Redesigning a minibinder for an Mrr domain-containing restriction endonuclease

The target, a restriction endonuclease type IV Mrr domain-containing protein or one domain of it: MRLRDGAADPGDRAAAPPGEPAVRATTDAVTAAVRHLRRLGHEDVRCTGRHSPSGTGLVGRGILAQVDPSPRPTTARDVECLWLAAMTESAGCLYFSVTGYDAEARVRADALDVPLFLLDPAGPARPVNGPADRA

The starting binder, 88 residues long: MEEKLEEYFEKLRKMLTKFAEVLATFDDISEEEAIEMARTFFKNSEKKFLEENGIKEEEINEEFKEIMGKLFAKAIDIIFKKREEKKR

This is the structural model for those sequences.
Amino acid sequence: MRLRDGAADPGDRAAAPPGEPAVRATTDAVTAAVRHLRRLGHEDVRCTGRHSPSGTGLVGRGILAQVDPSPRPTTARDVECLWLAAMTESAGCLYFSVTGYDAEARVRADALDVPLFLLDPAGPARPVNGPADRA
Amino acid sequence: MEEKLEEYFEKLRKMLTKFAEVLATFDDISEEEAIEMARTFFKNSEKKFLEENGIKEEEINEEFKEIMGKLFAKAIDIIFKKREEKKR
Repeated sequence: MRLRDGAADPGDRAAAPPGEPAVRATTDAVTAAVRHLRRLGHEDVRCTGRHSPSGTGLVGRGILAQVDPSPRPTTARDVECLWLAAMTESAGCLYFSVTGYDAEARVRADALDVPLFLLDPAGPARPVNGPADRA
Repeated sequence: MEEKLEEYFEKLRKMLTKFAEVLATFDDISEEEAIEMARTFFKNSEKKFLEENGIKEEEINEEFKEIMGKLFAKAIDIIFKKREEKKR
């Protein structure tokens, strides 16, 4: 039985411990996001190995994505942080949320041309704004 | 090449301006950190453009360098002005 044992999380280990609902929700959200990015034509998508309060980072050729599995809505600040990181790397960016986005996040994402997606455990991720419809 | 350069400079000007304005709203980033983030964005943008067009570093002429320097200085100016407004 392999529960989280206090060692560093995915950055240090090949497999996450089973049985932890938060770990399972996170890995399920990341899996769905990677699946969707591949459907959009993005190859070689990998986890960055870093976790933040807003979730897990993904990187591919020319893109940076953030996956937020938390129960809170994604905020405008969260969108801006992803956008700044992507611009720094001369990459595009996409945001994936399990819960959704507050109003300010949606306004900001439209202004910065950031695709927003809602993860759906029963099907493909759904676009939430214009940039995502065009992605 | 001149059309590609003009398109690049205009795109960079717009993106760098937006980058600096967004970055300046972050209260938890020091001025030094903000300048370094802008520098990194600027350098990576230049590197990508050169690579995409097969331009080697030694082929860069002085006009290109001058325009790039002016664009970067403008971004830094935005960061300084926005942070001064916050201090009073």

The site was a mostly helical patch of the target, running from R77 to S90 and taking in A111 and L112. Its nonpolar middle included W83, L84 and M87, with charged and polar residues to either side. The binder met it with its first two helices and the loop between them. Each candidate was made from the best design so far, called the template. All structures and outcomes described here were computed, not measured.

Candidate 1. K18W and L23I changed the binder's first helix, where K18 lay against target W83 and L112, and L23 against L84. The resulting complex was predicted to be far looser than the template's. The binder could no longer be placed reliably. A bulky indole or a branch close to the backbone may have disturbed the fit, but the two effects could not be separated.

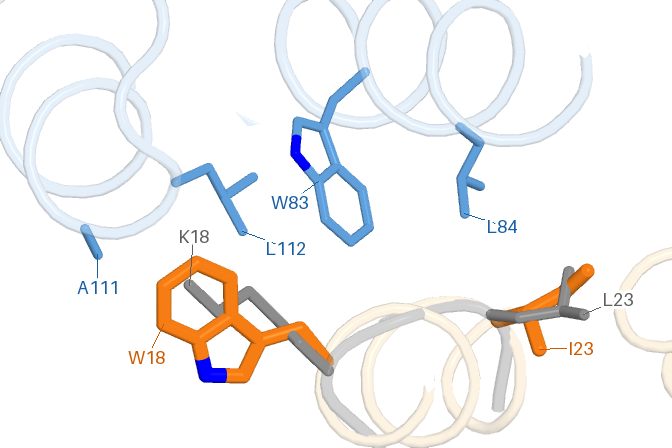
K18W and L23I, with old side chains in gray, new ones in orange, and target W83, L84, A111 and L112 in blue. Throughout, dashed lines are the polar contacts of just the one model drawn; the text follows the consensus of the predictions, so the two can differ.

Candidate 2. K48R replaced a lysine in the second helix that hydrogen-bonded to the backbone of target S90. This variant was expected to bind on par with the template. Arginine kept that bond, although binder T25 lost its backbone hydrogen bond to target R77. Either long, positive side chain apparently served here.

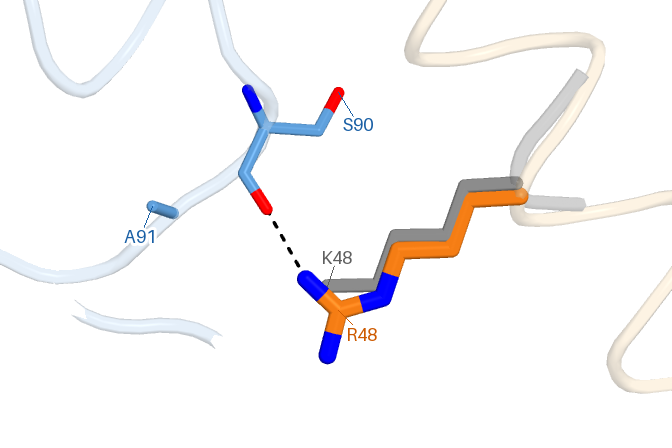
K48R beside target S90 and A91.

Candidate 3. V22H came with F26V. Binder V22 had rested on target E80, W83 and L84, and the loop residue F26 on R77, E80, C81 and L84. The variant was modelled as by far the weaker binder. No dependable binding arrangement emerged. Plausibly a polar ring suited the largely nonpolar surroundings of position 22 poorly, or valine was too short to replace F26.

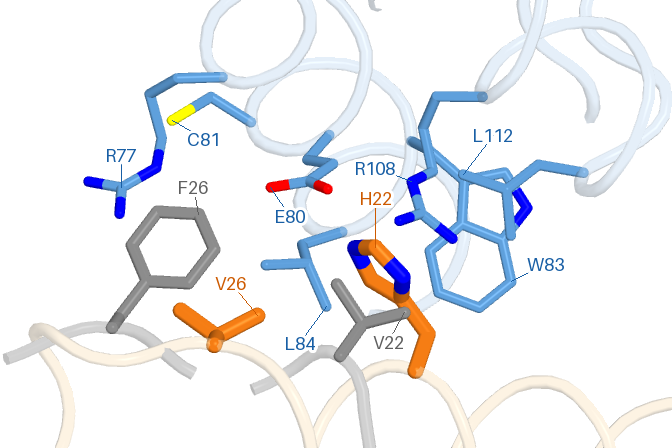
V22H and F26V with target R77, E80, C81, W83 and L84.

Candidate 4. M15N shortened a first-helix residue that only grazed target W83 and M87. The complex was predicted to be tighter than the template's. N15 just brushed W83, and binder F41 lost its contact with target T88, so the contacts did not explain the gain. M15N was carried into the template.

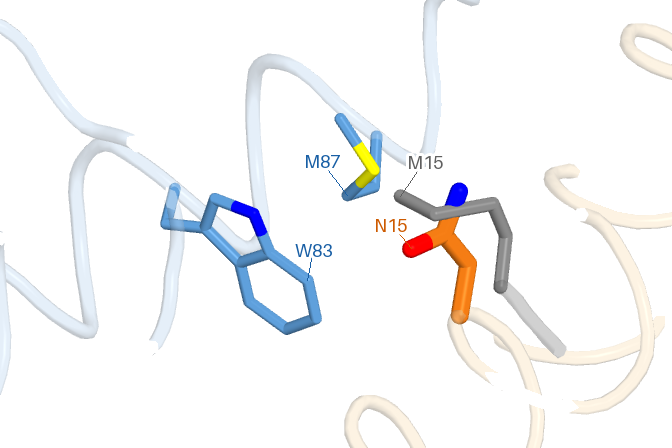
M15N near target W83 and M87.

Candidate 5. F19Y was paired with N44P. Binder F19, in the first helix, sat against target W83, L84 and M87, while N44, in the second, hydrogen-bonded to the T88 backbone and through its own backbone to S90. Much weaker binding was expected than with the template. The binder's position became uncertain. Tyrosine may have pushed a hydroxyl into a greasy patch, and proline, which lacks both the side-chain amide and the backbone NH, may have distorted the helix.

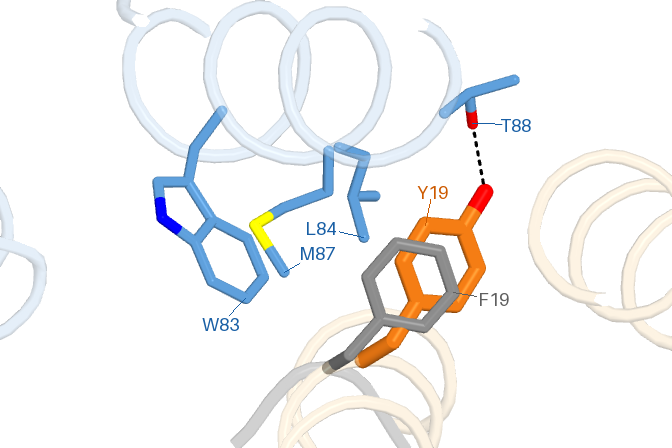
F19Y with target W83, L84, M87 and T88.

Candidate 6. K18R and F26H altered the binder's lysine on target W83 and L112 and its ring on R77, E80, C81 and L84. In the prediction, this variant was neither stronger nor weaker than the template. R18 kept the lysine's contacts and added a hydrogen bond to the A111 backbone. H26 let go of C81 but hydrogen-bonded to E80, and binder D28 formed a salt bridge with R77. The new polar bonds may only have offset lost packing or the cost of shedding water. Neither change was kept.

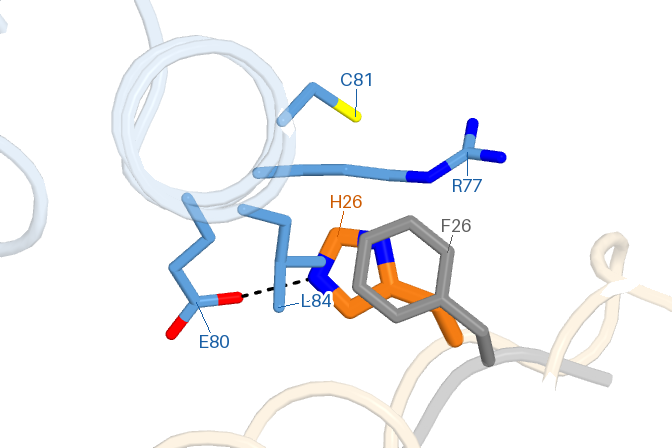
F26H with target R77, E80, C81 and L84.

Candidate 7. F19L alone exchanged the binder's ring on target W83, L84 and M87 for a smaller aliphatic group. The complex was predicted to be far looser than the template's. No trustworthy placement was found. Since leucine is also hydrophobic, the size and flat shape of phenylalanine probably mattered.

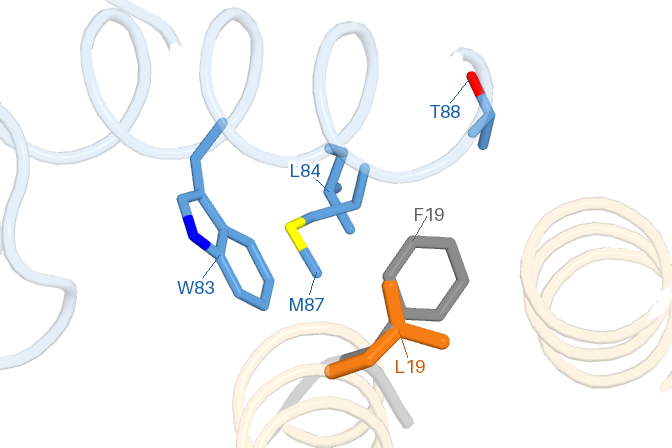
F19L with target W83, L84, M87 and T88.

Candidate 8. M37N and S45T both fell in the second helix. Binder M37 made only glancing contact with target T88, and S45 had a backbone hydrogen bond to S90. The variant was expected to bind more weakly than the template. Both contacts survived, and binder K48 gained packing against S90, leaving the loss unexplained at the interface. Asparagine and threonine favor helices less than methionine does, so the cost may have lain within the binder.

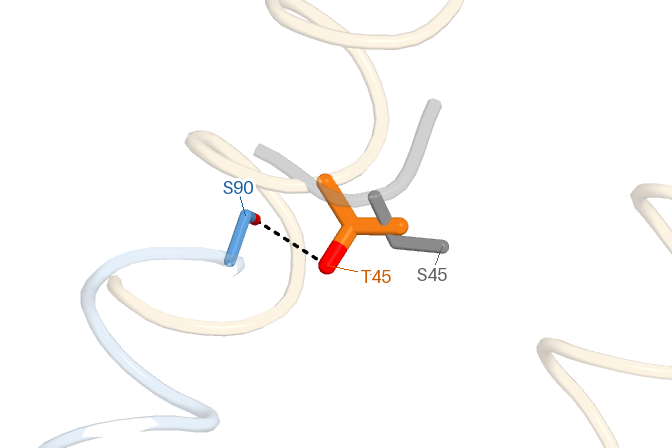
S45T beside target S90.

Candidate 9. F19L returned with T25I, changing the binder's ring on target W83, L84 and M87 and a first-helix threonine that hydrogen-bonded to R77. This was computed to be a much weaker binder than the template. It had no reliable docked position. F19L had done as much by itself, so little could be learned about T25I.

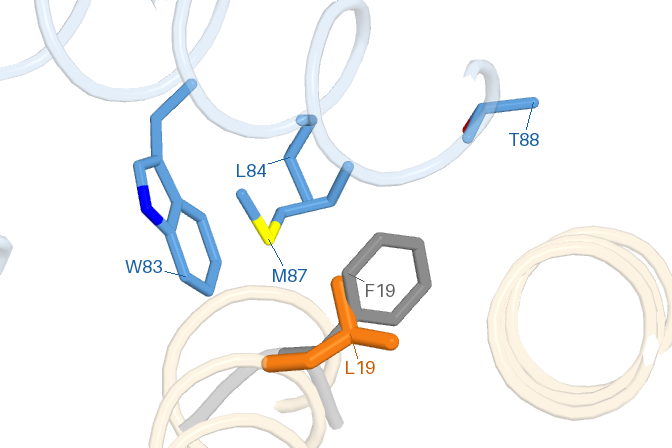
F19L amid target W83, L84, M87 and T88.

Candidate 10. F26L replaced the binder's loop ring, which spanned target R77, E80, C81 and L84. The modelled complex was looser than the template's. Of those four, leucine reached only R77. Elsewhere, binder F41 and K48 gained packing on T88 and S90, respectively, while S45 lost its hydrogen bond to S90. A flat ring, whether phenylalanine or histidine, seemed to cover this patch better.

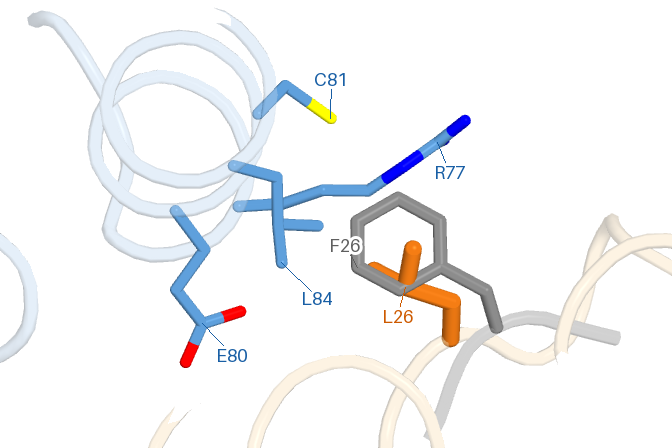
F26L with target R77, E80, C81 and L84.

Candidate 11. F19Q and K48M replaced the binder's ring on target W83, L84 and M87 and the lysine bonded to the S90 backbone. Binding was expected to be far weaker than the template's. Q19 touched W83 and M87 and hydrogen-bonded to T88, but missed L84. M48 merely leaned on S90, and binder S45 also lost its bond there. One new hydrogen bond probably could not repay the loss of the ring and two other bonds, though each change's share was unknown.

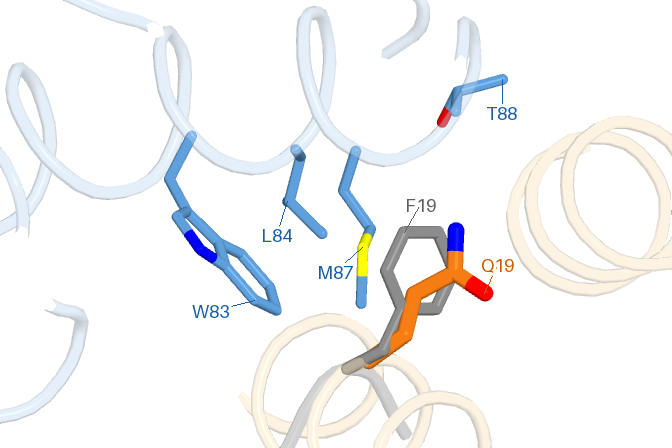
F19Q with target W83, L84, M87 and T88.

Candidate 12. V22A and F26L trimmed two binder residues that shared target E80 and L84, with V22 also touching W83, and F26 also R77 and C81. The variant was predicted to be much the weaker binder. Its placement was unresolved. Because F26L alone had been less damaging, alanine likely deepened the loss by leaving a gap over W83 and L84.

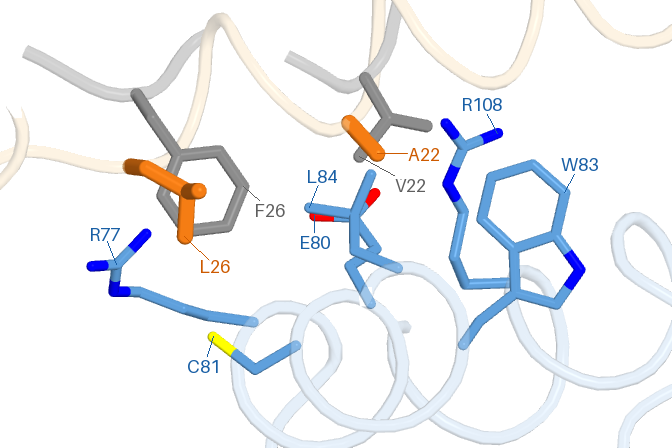
V22A and F26L with target R77, E80, C81, W83 and L84.

Candidate 13. V22I and F26H revisited the same binder pair, the valine on target E80, W83 and L84 and the ring on R77, E80, C81 and L84. The complex was computed to be tighter than the template's. I22 kept the valine's contacts and also reached L112. H26 lay on R77 and L84 and hydrogen-bonded to E80, and the salt bridge from binder D28 to R77 reappeared. Isoleucine's extra carbon plausibly filled space while histidine suited the charged rim, but neither was tested alone. Both joined the template.

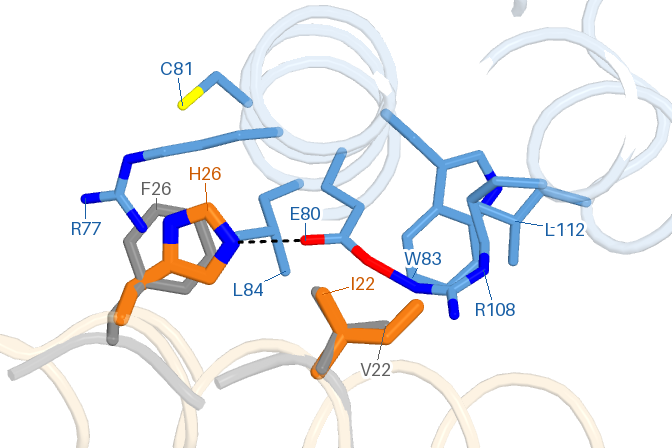
V22I and F26H with target R77, E80, W83, L84 and L112.

Candidate 14. F19K and T40S altered the binder's ring on target W83, L84 and M87 and a second-helix threonine resting on T88. Far weaker binding than the template's was expected. No convincing arrangement of the complex was obtained. Burying a charge in the nonpolar middle was the likelier cause, although T40S was not isolated.

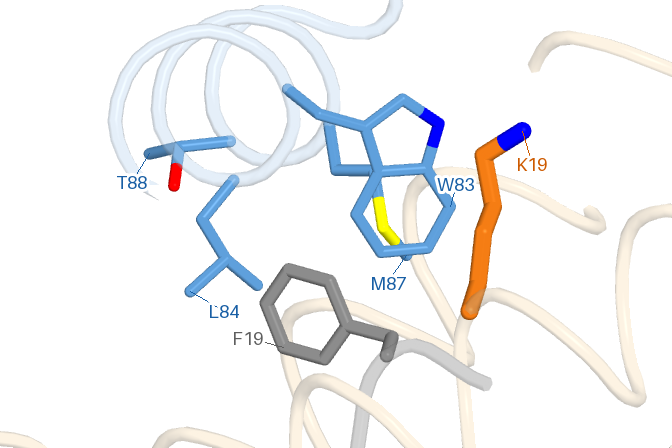
F19K with target W83, L84, M87 and T88.

Candidate 15. K18Y came with F19M. In this template, binder K18 touched target W83 and hydrogen-bonded to the A111 backbone, while F19 still covered W83, L84 and M87. The variant was modelled as a far weaker binder. Y18 lay on W83 and L112 without that bond, and M19 touched the same three residues as the ring had. Binder N15 settled against W83, but H26 lost L84. Flexible methionine may have filled the space less well despite having the same neighbors, and the lost bond may have added to the cost.

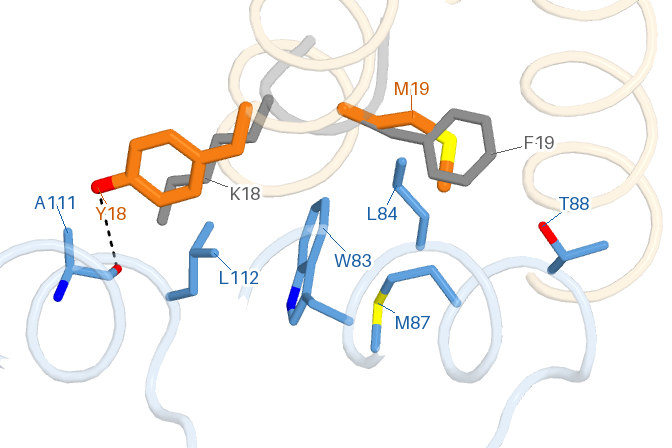
F19M and K18Y with target W83, L84, M87, A111 and L112.

Candidate 16. A38T and T40R changed the second helix, where binder A38 had no consistent target contact and T40 rested on T88. The complex was predicted to be tighter than the template's. R40 kept the T88 contact and formed a salt bridge with E89, against which binder N44 now packed too. T38 remained uninvolved. The new charge pair was the likely source of the gain, though an indirect effect of A38T could not be excluded. Both were carried forward.

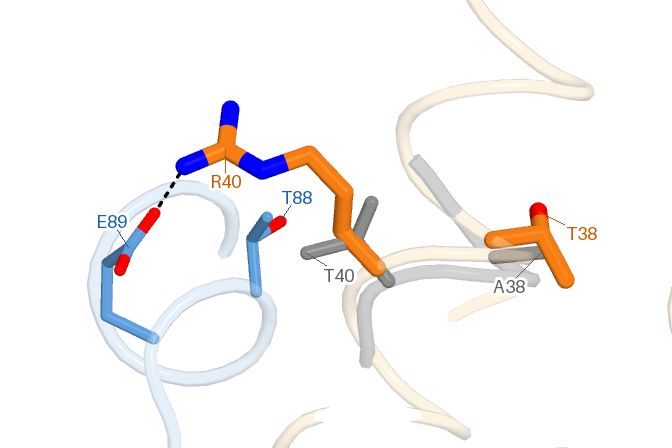
T40R and A38T near target T88 and E89.

Candidate 17. S45T, now alone, changed a binder serine that only skimmed target S90. Binding was expected to match the template's. Threonine's contact was just as slight, so its methyl group apparently had little to do, and the template stayed unchanged. This hinted that M37N had caused the loss in candidate 8, though the template had been different then.

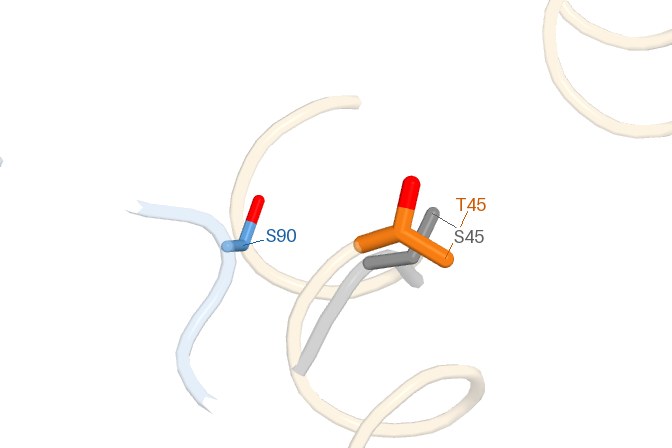
S45T next to target S90.

The best design overall was candidate 16, carrying M15N, V22I, F26H, A38T and T40R. Its interface was modelled with confidence, and it was predicted to bind far more strongly than the starting design.

Its sequence: MEEKLEEYFEKLRKNLTKFAEILATHDDISEEEAIEMTRRFFKNSEKKFLEENGIKEEEINEEFKEIMGKLFAKAIDIIFKKREEKKR

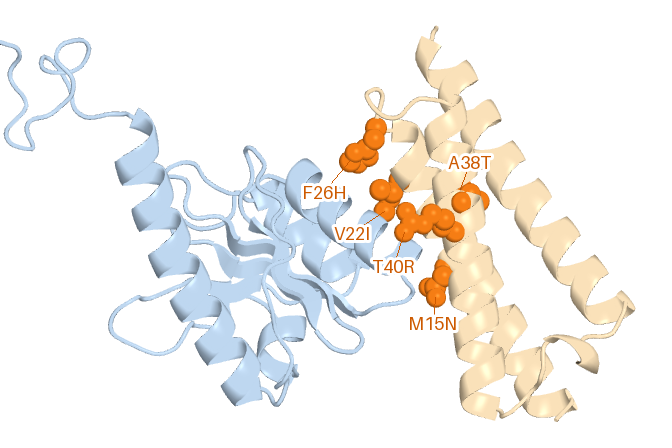
The whole final complex, with the target in pale blue, the binder in pale orange and side chains that differ from the start as orange spheres.

The predictions favored a snug nonpolar center over target W83, L84 and M87. Binder F19 anchored it, and every candidate that replaced this ring fared far worse. I22 extended the packing to target L112, with binder L23 on L84 and F41 on M87. Beside the center, position 18 suited a long, positive side chain, and position 15 did better with asparagine than methionine.

At the edges, the predictions favored polar partners for the target's charges: a histidine ring at binder position 26 for E80, D28 for R77, and R40 for E89, with N44 bonded to the T88 backbone. They disfavored small aliphatic replacements for the ring at 26. Aromatics at 18, alanine or histidine at 22, and proline at 44 also looked best avoided, though each was seen only alongside another change.